Designing a minibinder against a Corynebacterium variabile HNH endonuclease signature motif containing protein

This site posed two linked chemical problems: satisfying the backbone hydrogen-bonding groups of an exposed strand, and covering the largely nonpolar surface beside it. The target was the HNH endonuclease signature motif containing protein from Corynebacterium variabile, possibly just one domain of it. All structures and binding effects described here came from computational prediction, not from experiments.

Target sequence: SVADLVRCLPDWETVLGDESEAYRFPTMQRAAMEGRDGHCRFPGCDIPADRCEHDHIVNSWHTSPDSDGPTSVANGMCLCRLHHALKTAGLWSAETVDAGVTVIWTGPAGVIAVTEADGPLSPARAGPDI

Starting binder, 65 residues: RQRIRVYLKKGNYSFYAEYDDDDDGNEYMAARPLNDDDDDDQRYYFSIFVLLLKLFFGFKVKPVQ

Structure prediction before any mutation:
Amino acid sequence: SVADLVRCLPDWETVLGDESEAYRFPTMQRAAMEGRDGHCRFPGCDIPADRCEHDHIVNSWHTSPDSDGPTSVANGMCLCRLHHALKTAGLWSAETVDAGVTVIWTGPAGVIAVTEADGPLSPARAGPDI
Amino acid sequence: RQRIRVYLKKGNYSFYAEYDDDDDGNEYMAARPLNDDDDDDQRYYFSIFVLLLKLFFGFKVKPVQ
């Protein structure tokens, strides 16, 4: 799979830490996010990551002049079209404290939901029983 | 197995739910108040919290103590 190929690259830690100057995530960053996330990061959504859009958790200056969120795996996440639109519209907001492994969602009425990445490359994945 | 934790605070009342995909195949959010109070306002806000969980996430909800 693409995720397996990316894991075999000699500079995997470099890919995870790289910041692109562009707005668009490069192919290797997208693959890394997909492997970490497994599916859309909105709580309860199971749209597969390879069918998701790639979103900046903290908005890029390209879309929000007061934001300087980097184009990096740590500041990226997979969202299906619907949940990406909800975040873009401001109905739901997201933040991470650990490079995209945990995402904290804040929604209408002040609801806060917390999820961890559970894709095959996620650091939060349990055990060695892959 | 996806782990989801959900929180809501309304005034002095706090509410918590977590998704617990038990081995029986039950897929419920277990929801409970975090306060020991049992007054009409807490029950009202808790019912709203349960409704929001169903509306936003589509899970079945099991109120617990």

The binder's first strand paired with target Ile112 and Val114, while its helix presented Leu52, Phe56 and Phe57 to the neighbouring surface. Every swap was made in the binder, and each variant was compared with the baseline, the best design up to that point.

1. Isoleucine in place of Phe56, with leucine in place of Phe57, was predicted to impair binding severely, and no reliable complex emerged. Phe56 had covered target Trp92, Pro108 and Val111, while Phe57 had reached target Phe42, Pro43, Trp92, Val111 and Ala113. Removing both rings probably left this broad patch underfilled. The starting design remained the baseline.

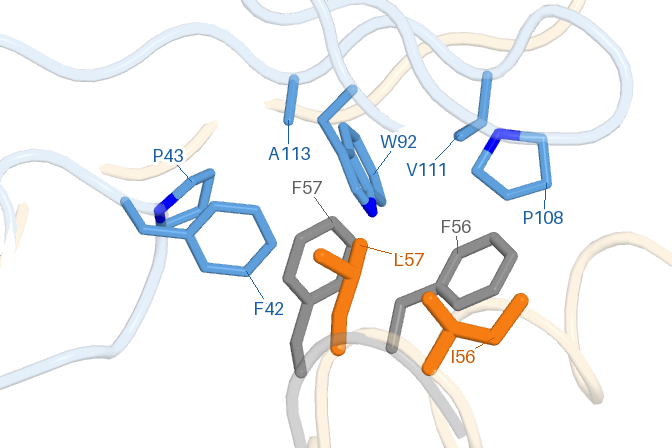
Isoleucine in place of Phe56 and leucine in place of Phe57 near target Phe42, Trp92 and Val111, with old side chains gray, new ones orange and target residues blue. Here and below, any dashes link polar atoms that lie close in one sampled model; the text follows the consensus of the predictions, so the two can differ.

2. Phenylalanine in place of Leu8 and leucine in place of Phe56 were together expected to help. Position 8 kept target Val111 and traded Gly110 for Ala109. Leu56 retained all the ring's partners, suggesting that an aliphatic side chain sufficed there. Binder Gln2 also gained contacts with target His39 and Gly44 and a hydrogen bond to the Cys45 backbone. This variant became the baseline.

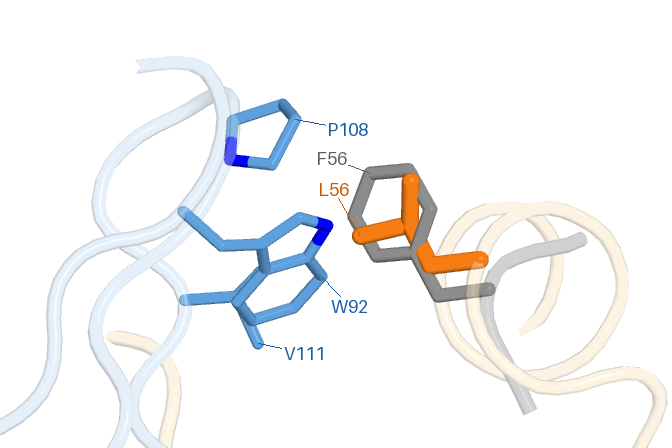
Leucine in place of Phe56, with target Trp92, Pro108 and Val111.

3. A variant with asparagine in place of Gln2, alanine in place of Arg3 and valine in place of Ile4 scored far below the baseline. Asn2 lost the hydrogen bonds to the target's Gly44 and Cys45 backbone. Ala3 exchanged a salt bridge with target Glu116 for a backbone hydrogen bond and packing. Val4 kept target Pro43 but lost Thr115. The shorter side chains apparently lacked reach, and none was kept.

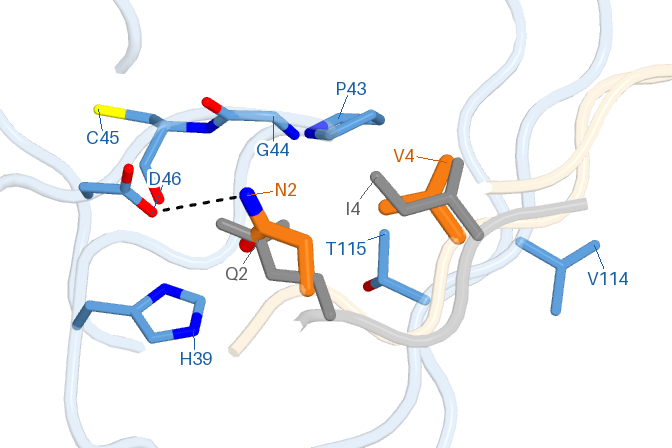
Asparagine in place of Gln2 and valine in place of Ile4, near target Pro43, Gly44, Cys45 and Thr115.

4. Proline in place of Arg3, isoleucine in place of Arg5 and asparagine in place of Tyr7 were predicted to weaken binding greatly and were dropped. The complex could not be modelled with confidence. The original residues had engaged target Glu116, Val114 and Ile112. Proline lacks both arginine's charge and a backbone amide hydrogen, while asparagine offers little nonpolar surface, so several causes were plausible.

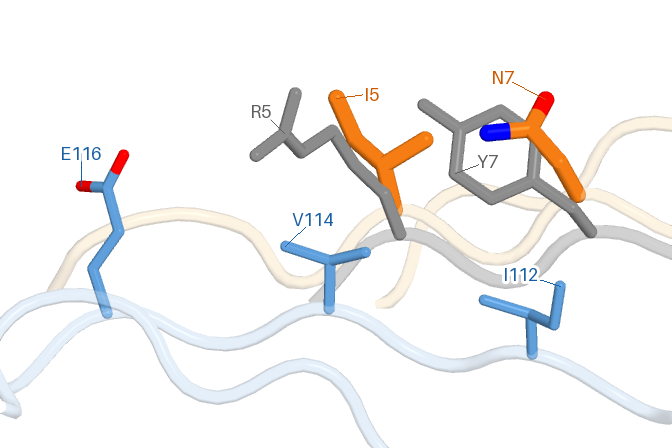
Asparagine in place of Tyr7 and isoleucine in place of Arg5, overlaid on the baseline pose beside target Ile112, Val114 and Glu116.

5. Combining asparagine in place of Val6, phenylalanine in place of Tyr7 and methionine in place of Leu56 was expected to hurt badly. The binder's position became uncertain, and the baseline stood. Val6 had rested against target Ala113, where a polar amide would probably be costly to bury, although the two milder swaps could also have contributed.

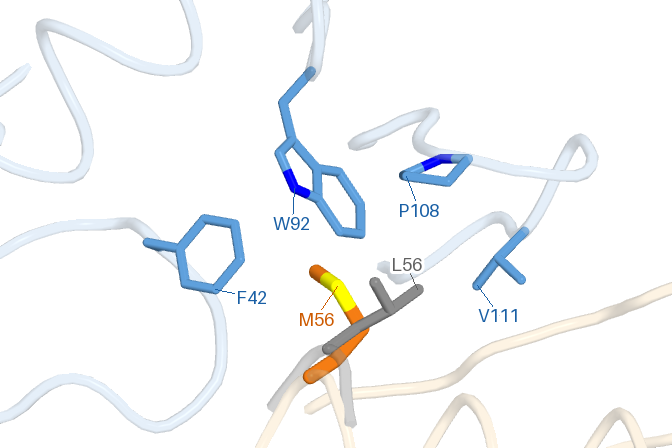
Methionine in place of Leu56, overlaid on the baseline pose near target Trp92, Pro108 and Val111.

6. With threonine in place of Leu52 and threonine in place of Phe57, the design was predicted to bind far more weakly and was set aside. No dependable pose remained. Small, polar threonines probably could not reproduce the helix's packing against target Val111, or the ring's reach to target Phe42 and Trp92.

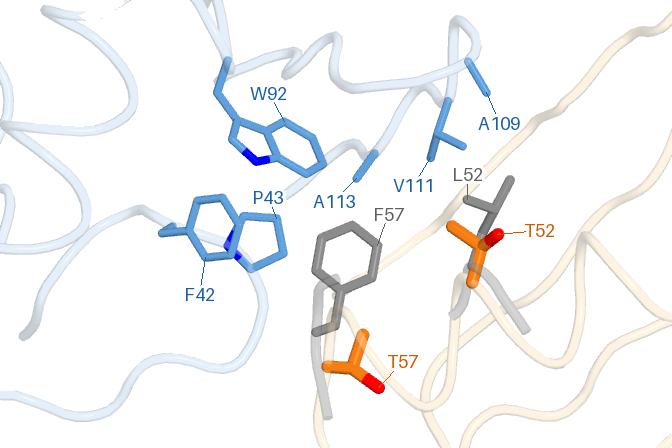
Threonine in place of both Leu52 and Phe57, overlaid on the baseline pose near target Phe42, Trp92 and Val111.

7. Isoleucine in place of Val6, glutamate in place of Asp37 and leucine in place of Phe46 were predicted to improve binding. Only position 6 touched the target, still at Ala113, where an extra carbon may have tightened the fit. Its share of the gain was not isolated. Although binder Gln2 lost its packing against target Gly44 and its bond to Cys45, all three swaps entered the baseline.

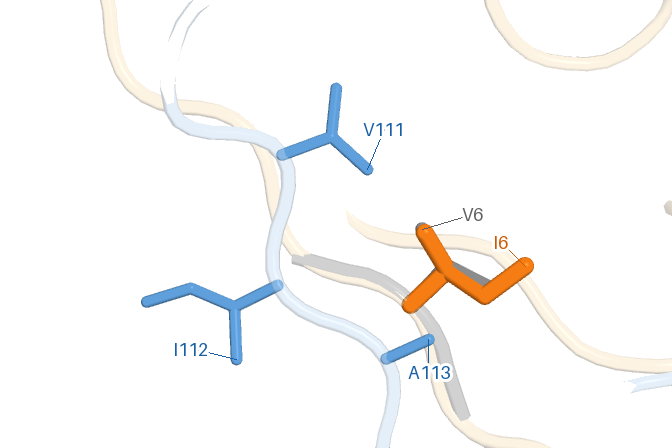
Isoleucine in place of Val6, with target Val111, Ile112 and Ala113.

8. Asparagine in place of Gln2, methionine in place of Ile6 and arginine in place of Phe8 were predicted to be very harmful. No trustworthy complex formed, and they were discarded. Asparagine shortened a side chain that had bonded to the target's Gly44 backbone, and methionine removed a strand-favoring branch beside target Ala113. Phe8 had only grazed target Ala109 and Val111, but charge may have suited that surface poorly.

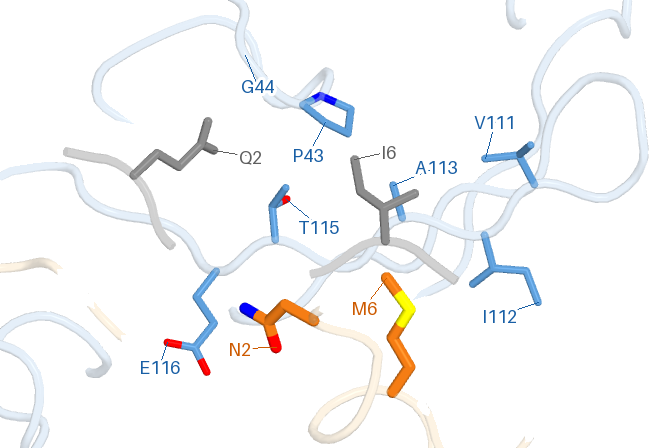
Asparagine in place of Gln2 and methionine in place of Ile6, overlaid on the baseline pose near target Gly44, Ala113 and Thr115.

9. Arginine in place of Asp21, glutamate in place of Asp41 and lysine in place of Tyr44 were predicted to be harmless, scoring about level with the baseline. None of these positions held a steady target contact before or after, consistent with that tolerance. The baseline was unchanged.

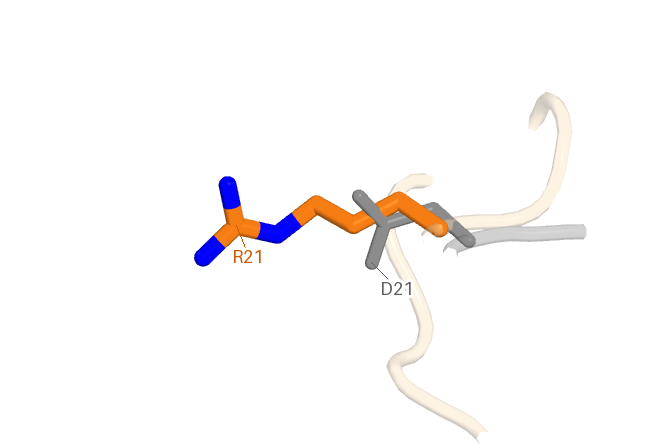
Arginine in place of Asp21, with no target residue close enough to draw.

10. Pairing glycine in place of Ala17 with lysine in place of Tyr44 was expected to hurt greatly, so neither was adopted. Interface contacts offered no explanation, as neither position steadily touched the target. Because Lys44 had been tolerated in variant 9, suspicion fell on the flexible glycine, which may have destabilized the binder's second strand.

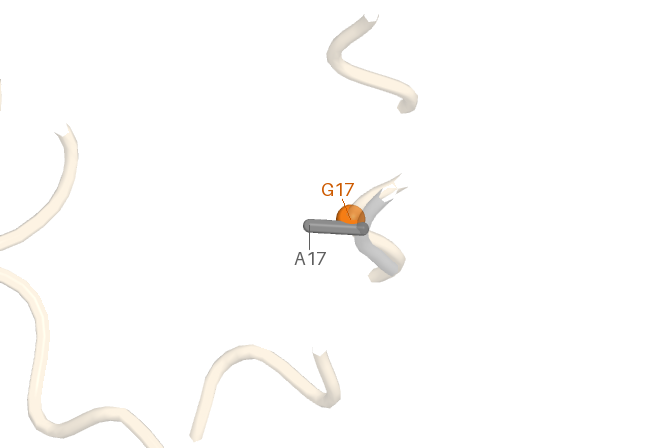
Glycine in place of Ala17, with no target residue within drawing range.

11. Glutamine in place of Arg5, phenylalanine in place of Tyr7 and asparagine in place of Phe57 scored far below the baseline, which stayed. The docking was unreliable. Arg5 had formed a salt bridge with target Glu116 in this baseline, which neutral glutamine could not replace. Asparagine also seemed a poor substitute for a ring lying against target Phe42, Pro43 and Trp92.

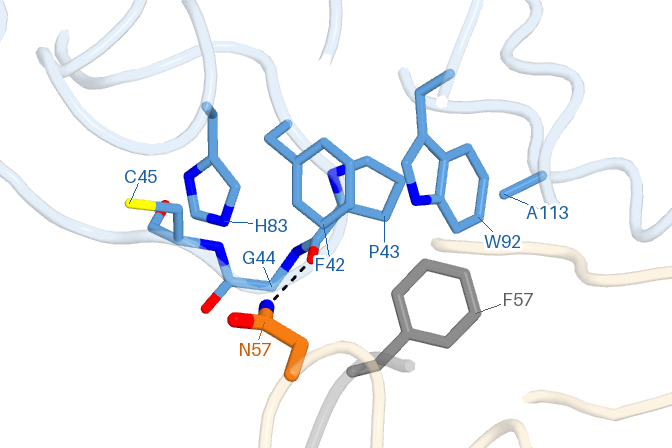
Asparagine in place of Phe57, near target Phe42, Pro43, Trp92 and Ala113.

12. Leucine in place of Lys10, glutamate in place of Asp23 and glutamate in place of Asp41 were predicted to strengthen binding and were carried forward. None made steady target contact, so the effect was presumably indirect. Binder Gln2 regained its packing against target Gly44 and its bond to the Cys45 backbone. Binder Leu52 lost target Val111 and lay against Ala109.

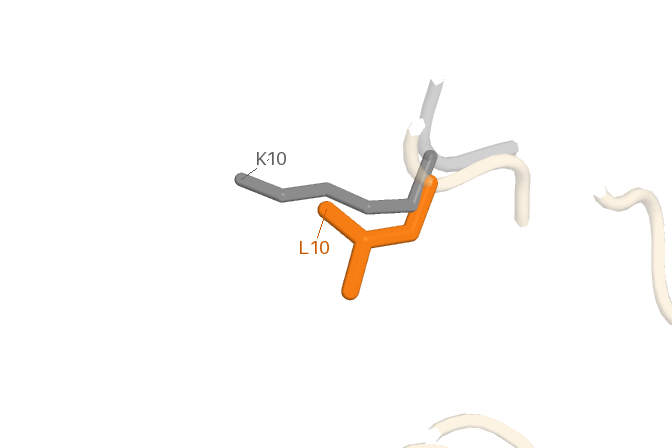
Leucine in place of Lys10, with no target residue near enough to show.

13. Methionine in place of Arg3, arginine in place of Tyr7 and glutamate in place of Phe8 were predicted to impair binding sharply and were not kept. Their placement on the target was unresolved. The swaps removed the charge that had paired with target Glu116 and put charges where rings had covered target Val111, Ile112 and Val114, probably a mismatch at both ends of the strand.

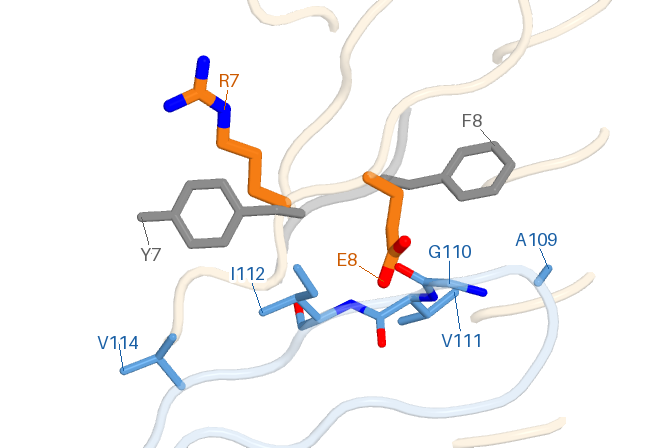
Arginine in place of Tyr7 and glutamate in place of Phe8, overlaid on the baseline pose beside target Val111, Ile112 and Val114.

14. A large drop in predicted binding followed leucine in place of Gln2, tyrosine in place of Ile6 and alanine in place of Leu52. With no credible pose, the variant was abandoned. Leucine's side chain could not hydrogen-bond to the target's Gly44 and Cys45 backbone. Tyrosine may have crowded target Ala113, while alanine may have fallen short of target Ala109.

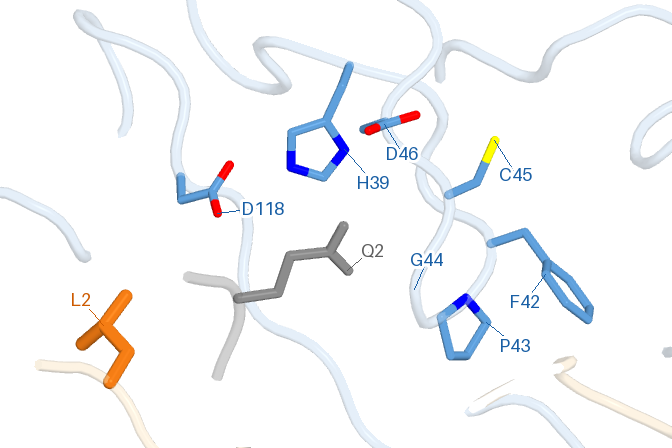
Leucine in place of Gln2, overlaid on the baseline pose near target His39, Gly44 and Cys45.

15. Tyrosine in place of Arg3, phenylalanine in place of Leu56 and leucine in place of Phe57 were expected to hurt severely, leaving the baseline in place. The model found no convincing arrangement. Shifting the ring to position 56 may not have compensated at target Phe42 and Pro43, which it had not reached in the starting design. Tyrosine also forfeited the salt bridge to target Glu116.

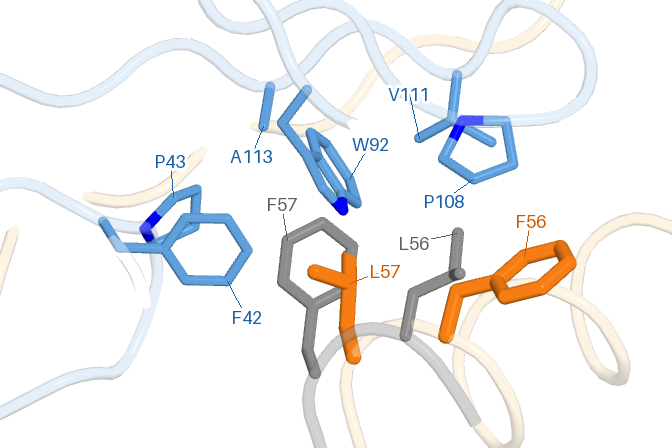
Phenylalanine in place of Leu56 and leucine in place of Phe57, near target Phe42, Trp92 and Val111.

16. Asparagine in place of Arg3 and leucine in place of Ile4 were predicted to weaken binding and were passed over. Asn3 hydrogen-bonded to target Glu116 through backbone and side chain, but these neutral bonds may have been worth less than the salt bridge. Leu4 kept target Pro43 and Thr115, while binder Phe57 lost target Ala113, hinting at altered packing.

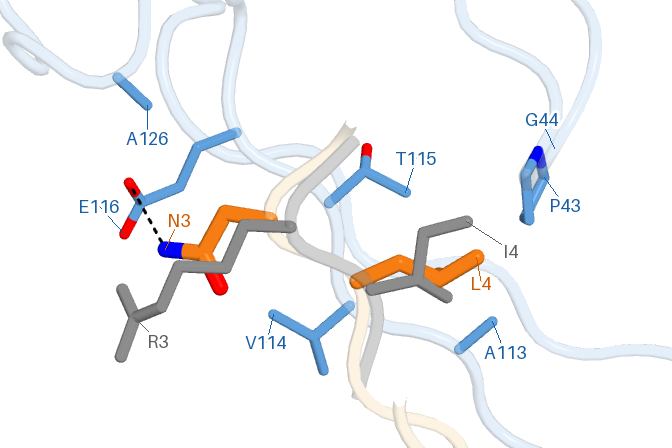
Asparagine in place of Arg3 and leucine in place of Ile4, with target Pro43, Thr115 and Glu116.

17. Histidine in place of Arg3, methionine in place of Ile4 and aspartate in place of Tyr7 scored far below the baseline and were rejected. No well-defined complex was obtained. Mostly neutral histidine probably paired poorly with target Glu116, methionine changed the shape presented to target Pro43 and Thr115, and aspartate replaced the ring covering target Ile112 and Val114 with a charge.

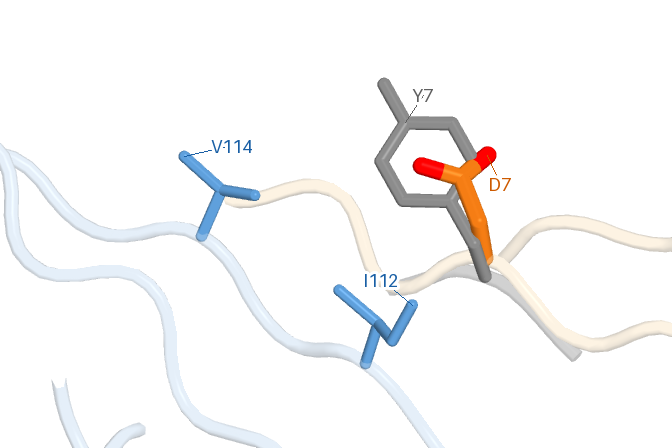
Aspartate in place of Tyr7, overlaid on the baseline pose beside target Ile112 and Val114.

Variant 12 was the best design overall, combining its swaps with those of variants 2 and 7. It was predicted to bind far better than the starting design, with a confidently modelled interface.

Final binder: RQRIRIYFKLGNYSFYAEYDDDEDGNEYMAARPLNDEDDDEQRYYLSIFVLLLKLLFGFKVKPVQ

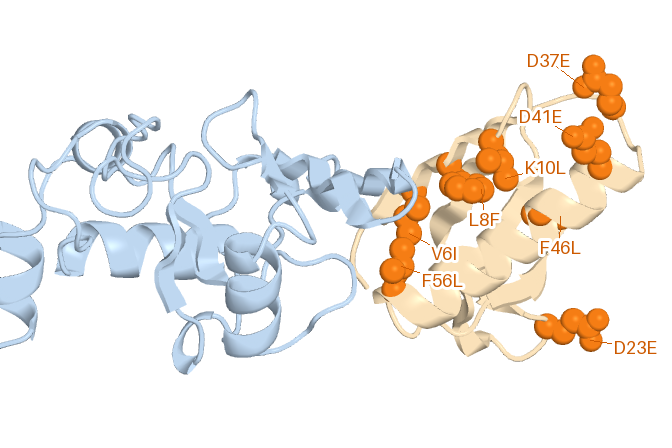
The final complex, with the target pale blue, the binder pale orange and side chains differing from the start as orange spheres.

The predictions favored a binder strand paired with target Ile112 and Val114 through the backbone of Arg5 and Tyr7. Along it, they favored Gln2 for reaching the target's Gly44 and Cys45 backbone, positively charged Arg3 for target Glu116, and branched, nonpolar Ile4 and Ile6 for target Pro43, Thr115 and Ala113. The rings of Tyr7 and Phe8 covered target Val111, Ile112 and Val114.

On the helix, the predictions favored aromatic Phe57 against target Phe42, Pro43 and Trp92, supported by nonpolar Leu52 and Leu56, with binder Phe59 resting on target Gly44. They disfavored variants that shrank Phe57, replaced Gln2, Arg3 or Tyr7, put polar groups on the nonpolar contacts, or placed glycine in the second strand. Because swaps always came in groups, these preferences for individual positions remained inferences.